# Binder notes: antibiotic biosynthesis monooxygenase from Flavobacterium

Target sequence: MKHLLIIHEVEDYKAWKKIFDNASTIRKEAGEISFQIFKYENEPNKIVHFSLWNDIENAKQFFNSPKLVQIRADAGVKSPDFIYLDLLESGIL

Starting binder design: DEEDEEDLEGLSPKEREQKRRRRRRRRVRRVILKLLKKNPKDLSKLLKEIRKEIKKATNKEDKQLLEFIYNVIEYGYKKGRVSLGSVLALLN

Predicted structure:
Amino acid sequence: MKHLLIIHEVEDYKAWKKIFDNASTIRKEAGEISFQIFKYENEPNKIVHFSLWNDIENAKQFFNSPKLVQIRADAGVKSPDFIYLDLLESGIL
Amino acid sequence: DEEDEEDLEGLSPKEREQKRRRRRRRRVRRVILKLLKKNPKDLSKLLKEIRKEIKKATNKEDKQLLEFIYNVIEYGYKKGRVSLGSVLALLN
Repeated sequence: MKHLLIIHEVEDYKAWKKIFDNASTIRKEAGEISFQIFKYENEPNKIVHFSLWNDIENAKQFFNSPKLVQIRADAGVKSPDFIYLDLLESGIL
Repeated sequence: DEEDEEDLEGLSPKEREQKRRRRRRRRVRRVILKLLKKNPKDLSKLLKEIRKEIKKATNKEDKQLLEFIYNVIEYGYKKGRVSLGSVLALLN
């Protein structure tokens, strides 16, 4: 299992969020297990999507497919940055 | 959604899931293409008809995929962009 950090700017958060939520089945089928959505404190359209995936190669194929690249652009996503992460530690204090 | 289960016989769990995903996309694509033929130049009318199909849908995953398509097209329409090609490509 691996984490994926996506940082992208969106044109309209409300519109993007509807499309994102409606894509939950598509993401689950591609291997997404869980997610958290953040925004930058001082850049309200800069969105962070932090997710856990069962197979990171499936995530790469999913997000790099030409049809999904175009769908993302149509949904108002700009300049996405994909950061693939290995978990070293988690904890609660 | 279960009426296709017979055709999945003899497949691994992973293969069955992949086939169900493809069949769902094909079902939804057929609906969208039918509605597009009916409303080729009126995206506002197309969106109304997709909303009707969402209300009729009994399969949760079909409904969610239709809602996804609806909101991509609606946002594109609001922005003066044509998103139908990308939606249809996703459904292939």

Everything here about structure and binding is computed; nothing has been measured in a laboratory.

## Helix 4 and the tail of helix 5

Trial 1 makes one substitution in the starting design, p.Asn71Ala. Asn71 sits on the binder's helix 4, where it packs against target Lys18 and hydrogen-bonds to target Asn22. With alanine there, predicted binding is far weaker, and the starting design remains the running best. The model no longer settles on a dependable placement, so no new contacts can be read. Alanine's short, nonpolar side chain cannot make the hydrogen bond to Asn22, which probably accounts for at least part of the loss.

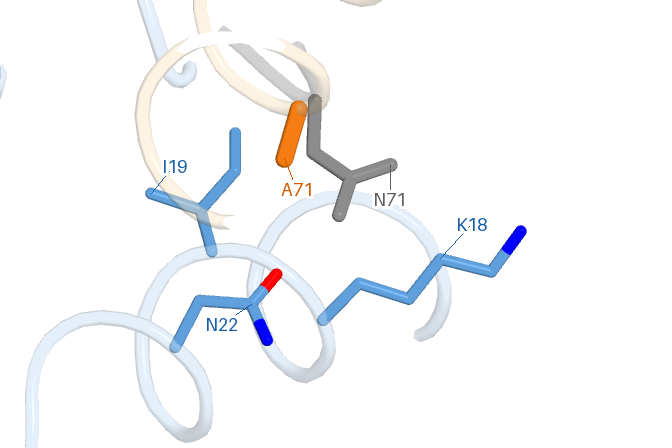
Close-up of p.Asn71Ala, laid onto the earlier design's pose, with the old side chain in gray, the new one in orange and target residues Lys18, Ile19 and Asn22 in blue. Here and below, any dashes link polar atoms that lie close in one sampled model; the text goes by what most predictions agree on, which may be fewer bonds.

Trial 2 tests p.Leu90Pro, near the end of helix 5. Leu90 rests against target Lys67 and Ile71, giving the binder a greasy contact at its tail. The proline variant scores far below the running best, which does not change. Its position on the target is too uncertain to describe contacts. Proline fits poorly within a helix, so a disturbed helix end is a likely cause.

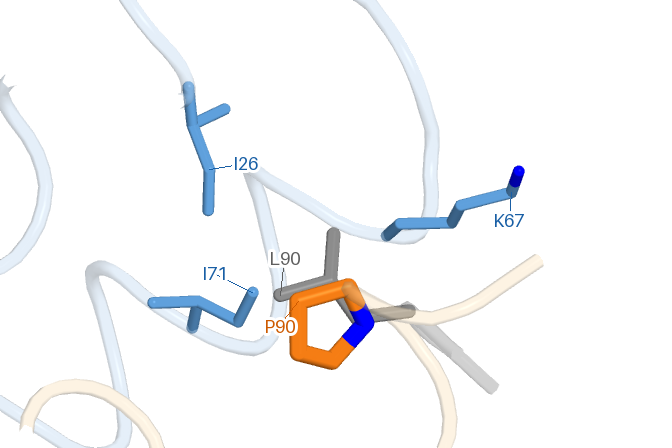
Close-up of p.Leu90Pro with target residues Ile26, Lys67 and Ile71.

Trial 3 combines p.Glu67Gln and p.Tyr75Ile, both on helix 4. Glu67 packs against target Asn22. Tyr75 does more: it hydrogen-bonds to target Glu11 and packs against Asp12, Ala15 and Ala75. Together the two substitutions are predicted to impair binding severely, and the starting design stays in place. No reliable pose emerges. Isoleucine has no hydroxyl with which to keep the bond to Glu11, a plausible part of the problem, but this trial cannot separate the two changes.

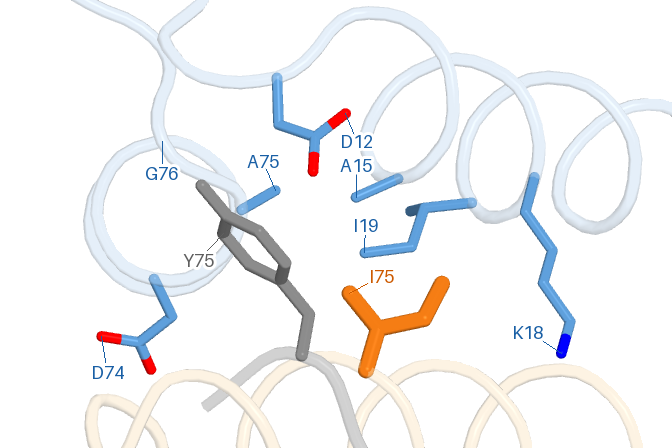
Close-up of p.Tyr75Ile with target residues Asp12, Ala15, Lys18, Ile19, Asp74, Ala75 and Gly76.

## Ser86 and the loop before helix 5

Trial 4 introduces p.Ser86Lys. Ser86 is a small residue on helix 5, packed against target Gln70 and Ile71. Lysine in its place scores far below the running best, so serine is retained. The model gives no trustworthy placement for this variant. A likely reason is size: lysine is much longer than serine, and it brings a charge close to the nonpolar Ile71.

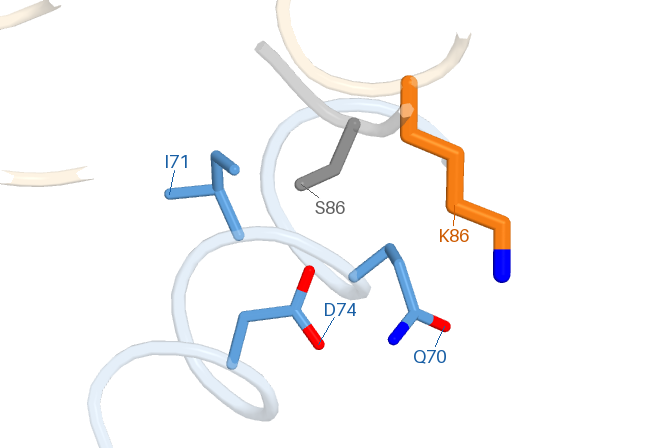
Close-up of p.Ser86Lys with target residues Gln70, Ile71 and Asp74.

Trial 5 pairs p.Arg81His with p.Ser86Gln. Arg81 lies in the loop leading into helix 5 and forms a salt bridge with target Glu11, while Ser86 has the contacts just described. Predicted binding is again far weaker, and neither substitution is kept. The pose is too unsure to show what replaces the old contacts. Histidine is shorter than arginine and often uncharged, so a weakened link to Glu11 is plausible, though the bulkier glutamine may matter as much.

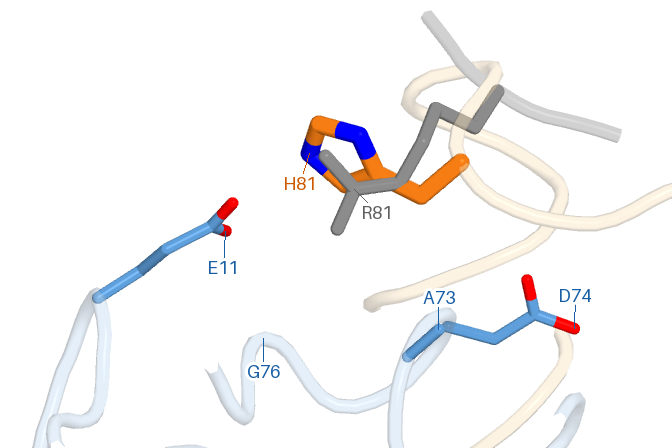
Close-up of p.Arg81His, laid onto the earlier design's pose, with target residues Glu11, Ala73, Asp74 and Gly76.

## Helix 2, opposite Glu29

Trial 6 joins p.Glu17Ile and p.Arg21Ala on helix 2. Both old residues lie near target Glu29. Glu17 places a negative charge close to that negative residue, whereas Arg21 packs against it and hydrogen-bonds to its backbone. The pair is predicted to improve binding by a large margin, and it becomes the running best.

Ile17 now packs against Glu29, while Ala21 hardly meets it. Elsewhere, Leu65 gives up its contact with target Ile26, and Glu67 most of its contact with Asn22. Removing the clash of like charges probably helps, but the two substitutions arrive together, so the gain cannot be divided between them.

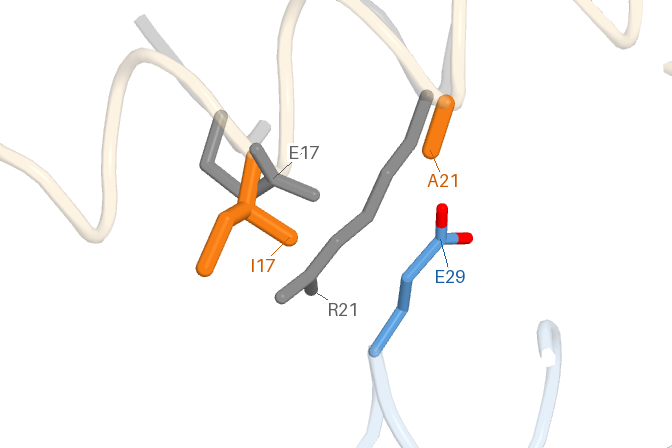
Close-up of p.Arg21Ala and p.Glu17Ile with target residue Glu29.

## The face of helix 4

Trial 7 applies p.Tyr75Met and p.Arg81His to the new running best. Tyr75 still bonds to target Glu11 and packs against Asp12, Ala15 and Ala75; Arg81 still holds its salt bridge with Glu11. The double variant scores far below the running best and is dropped.

Met75 keeps Ala15 and Ala75 but loses the two acidic residues, and His81 hydrogen-bonds to Gln70 instead. Binder Lys79 forms a salt bridge with Glu11, yet this does not rescue the prediction. Methionine lacks tyrosine's hydroxyl, which probably contributes, though the change at 81 may also count.

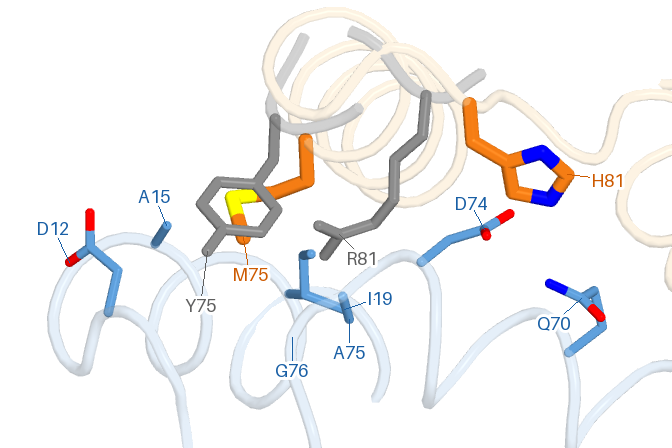
Close-up of p.Tyr75Met and p.Arg81His with target residues Asp12, Ala15, Ile19, Gln70, Asp74, Ala75 and Gly76.

Trial 8 is p.Val72Trp. Val72 is a compact, nonpolar residue that packs against target Ile19 and Ile71. Tryptophan is predicted to impair binding badly, and valine stays. The new ring touches Ile71 and both packs against and hydrogen-bonds to Asp74, but contact with Ile19 disappears, as do Ser86's contacts with Gln70 and Ile71. The likeliest explanation is bulk: tryptophan is far larger than valine, and its new hydrogen bond does not make up for the lost packing.

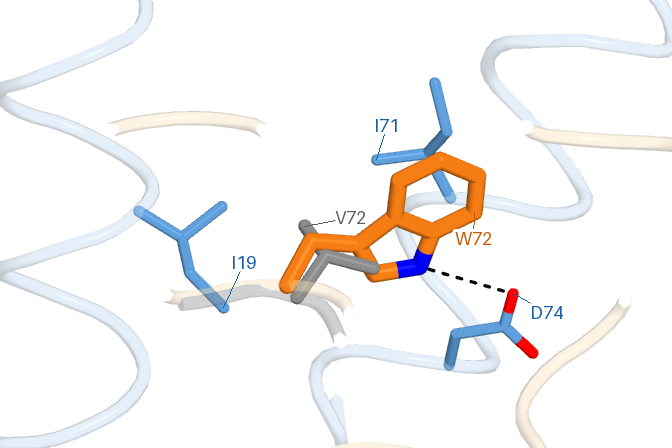
Close-up of p.Val72Trp with target residues Ile19, Ile71 and Asp74.

Trial 9 is p.Glu67Arg. In the running best, Glu67 only grazes target Asn22. Even so, predicted binding is much weaker with arginine, and the substitution is not carried forward. The binder takes up a different pose, in which Arg67 has no more than a slight contact with Gln70. The side chain changes from negative to positive, but the contacts do not show why that should shift the whole binder.

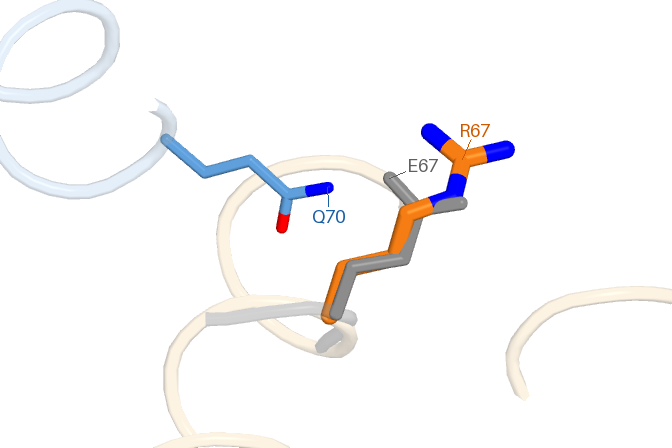
Close-up of p.Glu67Arg, with the old binder laid onto the new pose, and target residue Gln70.

## Ser86 again, then Arg24

Trial 10 returns to helix 5 with p.Ser86Pro. Ser86 packs against target Gln70 and Ile71, as before. Proline scores level with the running best, which is left as it was. Pro86 keeps both contacts and adds Lys67; nearby, Leu65 regains Ile26, Ser83 hydrogen-bonds to Asp74, and Ala89 packs against Lys67. Proline is compact and nonpolar, which may be why it is tolerated here, but the additional contacts bring no predicted gain.

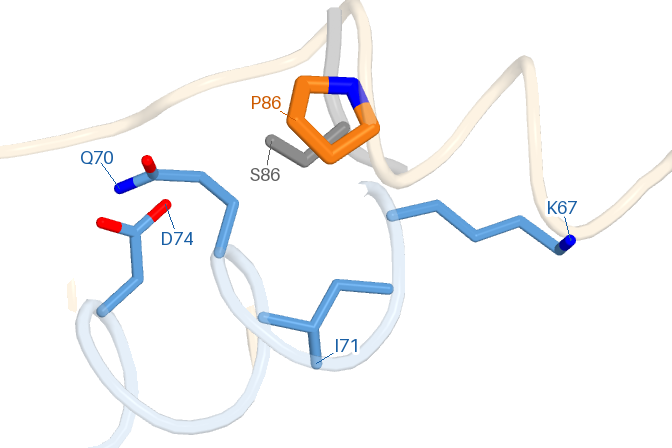
Close-up of p.Ser86Pro with target residues Lys67, Gln70, Ile71 and Asp74.

Trial 11 moves to helix 2 with p.Arg24Met. Arg24 forms a salt bridge with target Glu29. Once it is methionine, predicted binding falls far below that of the running best, and arginine is kept. Met24 has no lasting contact with the target, and Ile17 also loses its packing on Glu29, while Leu65 gains Ile26. Methionine has no charge to pair with Glu29, so the missing salt bridge is the probable cause.

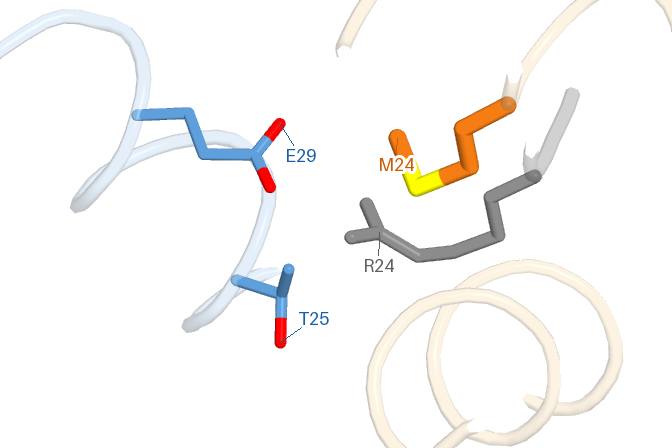
Close-up of p.Arg24Met with target residues Thr25 and Glu29.

## Tyr75 and the far side of helix 5

Trial 12 tests p.Tyr75Leu alone. Tyr75 has the same contacts as before: a hydrogen bond to target Glu11 and packing on Asp12, Ala15 and Ala75. The leucine variant is predicted to bind far more weakly, so tyrosine remains. Leu75 still packs against Ala15 and Ala75, but Glu11 and Asp12 are lost. Small gains at binder residues 21, 64 and 65 do not compensate. Because nothing else is altered, this trial ties the loss to position 75, and the missing hydroxyl is a reasonable explanation.

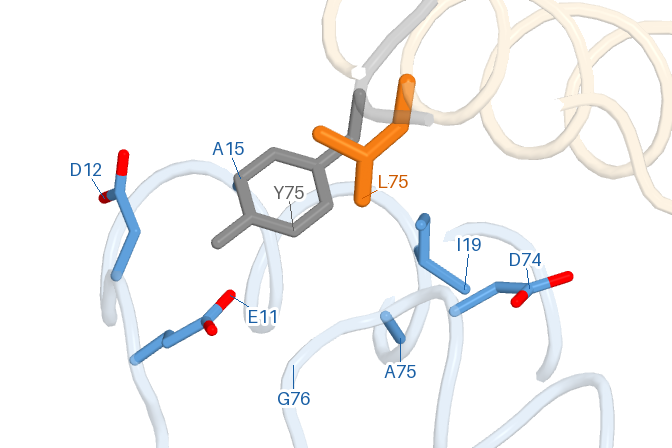
Close-up of p.Tyr75Leu with target residues Glu11, Asp12, Ala15, Ile19, Asp74, Ala75 and Gly76.

Trial 13 combines p.Ser83Tyr and p.Leu90Glu on helix 5. Ser83 lightly touches target Gln70 and Asp74; Leu90 packs against Lys67. The pair scores far below the running best and is set aside. Tyr83 packs against Asp74 and Glu90 against Ile71, while Ser86 loses Ile71 and binder Arg25 comes close to the like-charged Lys67. A charged glutamate is a poor partner for nonpolar Ile71, which may contribute, but the effects of the two substitutions are not separated.

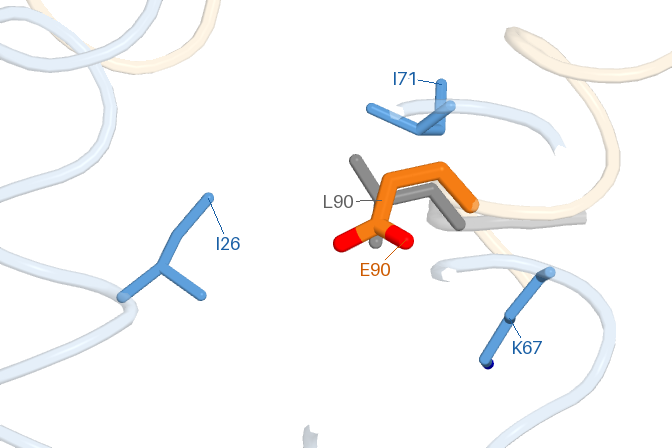
Close-up of p.Leu90Glu with target residues Ile26, Lys67 and Ile71.

Trial 14 places an aromatic residue at the same position, p.Leu90Phe. The leucine it replaces packs against target Lys67. Predicted binding is stronger, a plain improvement, and this variant becomes the running best. Phe90 packs against Ile26 and Ile71, although Ser86 loses its contact with Ile71. The larger nonpolar ring probably suits these two isoleucines better than leucine does.

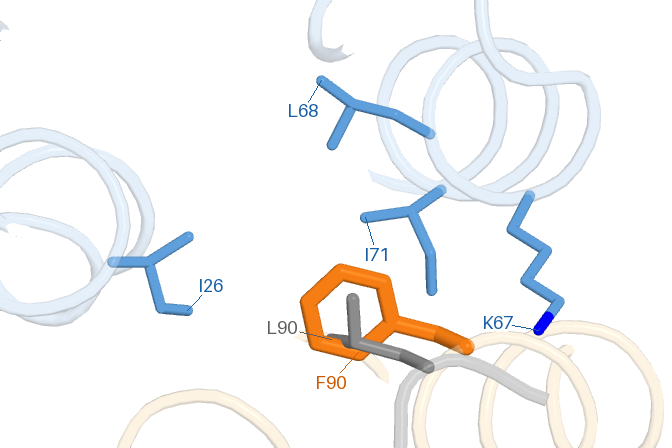
Close-up of p.Leu90Phe with target residues Ile26, Lys67, Leu68 and Ile71.

## Helix 2 and helix 4

Trial 15 brings together p.Ala21Asp on helix 2 and p.Tyr75Lys on helix 4. Ala21 scarcely meets target Glu29, while Tyr75 holds its usual contacts with Glu11, Asp12, Ala15 and Ala75. The combination is predicted to impair binding drastically, and the running best stands. No confident placement is available for either new side chain. Asp21 would put a negative charge near Glu29, an unfavorable pairing, but the lysine at 75 could equally be responsible.

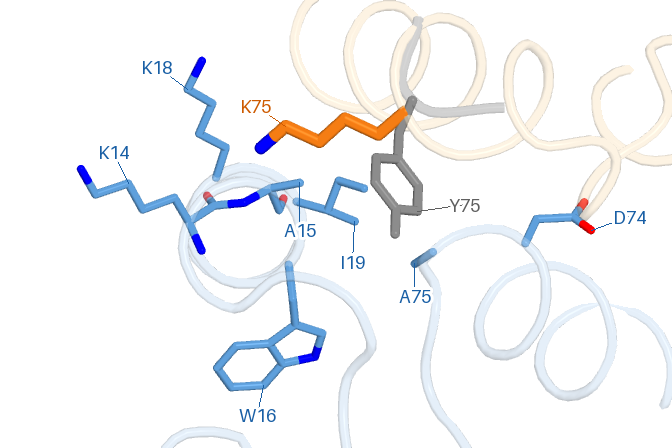
Close-up of p.Tyr75Lys, laid onto the earlier design's pose, with target residues Lys14, Ala15, Trp16, Lys18, Ile19, Asp74 and Ala75.

Trial 16 combines p.Lys60Pro and p.Val72Ile on helix 4. Lys60 has no steady contact with the target, and Val72 packs against target Ile19. The result is on a par with the running best, which is not replaced. Pro60 also makes no lasting contact; Ile72 packs against both Ile19 and Ile71, while Glu61 comes near the like-charged Glu29. Isoleucine is nonpolar and only slightly larger than valine, which probably explains why it is accommodated.

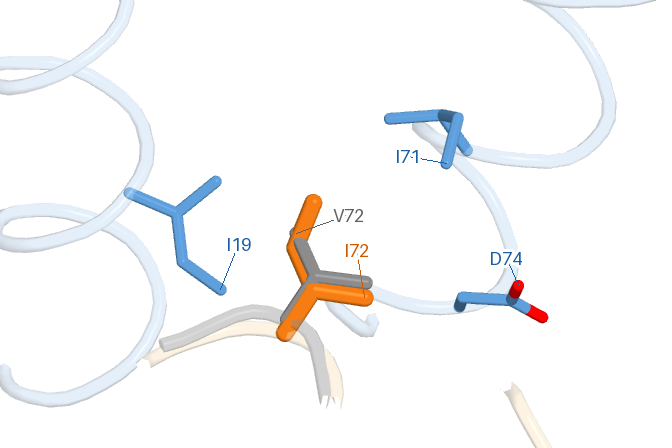
Close-up of p.Val72Ile with target residues Ile19, Ile71 and Asp74.

## The best design

The overall best is the design from trial 14, which carries p.Glu17Ile, p.Arg21Ala and p.Leu90Phe. Its predicted binding is far stronger than that of the starting design.

Best binder design: DEEDEEDLEGLSPKERIQKRARRRRRRVRRVILKLLKKNPKDLSKLLKEIRKEIKKATNKEDKQLLEFIYNVIEYGYKKGRVSLGSVLAFLN

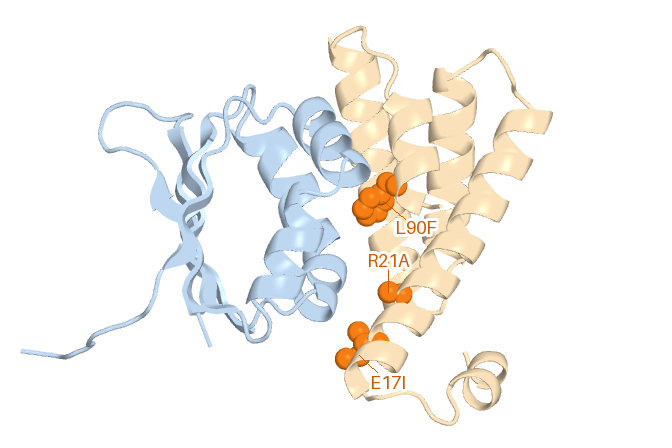
The whole final complex, with the target in pale blue, the binder in pale orange and the side chains that differ from the start as orange spheres.

## What this target wants from a binder

The predictions favor a binder that joins a nonpolar center to well-placed polar contacts at its edges. On helix 4, position 72 favors a modest nonpolar side chain: valine and isoleucine are both accepted against target Ile19, but tryptophan is not. Position 90 favors phenylalanine against Ile26 and Ile71, with proline to be avoided and glutamate doubtful, since it was tried only alongside another change. Phe68 packs against Ile19, Asn22, Ala23, Ile26 and Ile71 in the final model, though no substitution tests it.

Around that center, the predictions favor keeping Asn71 for target Asn22 and Tyr75 for Glu11. Leucine at 75 fails on its own, and isoleucine, methionine and lysine fail in combinations. Arg24 is worth keeping for its salt bridge with Glu29. Arg81 probably deserves the same care for Glu11, but histidine there was never tried alone.

Near Glu29, a negative charge on the binder looks unwise, and isoleucine at 17 with alanine at 21 is favored as a pair. Position 86 favors something compact, serine or proline, over lysine. Position 67 calls for caution: arginine there is predicted to be harmful, for reasons the contacts leave open.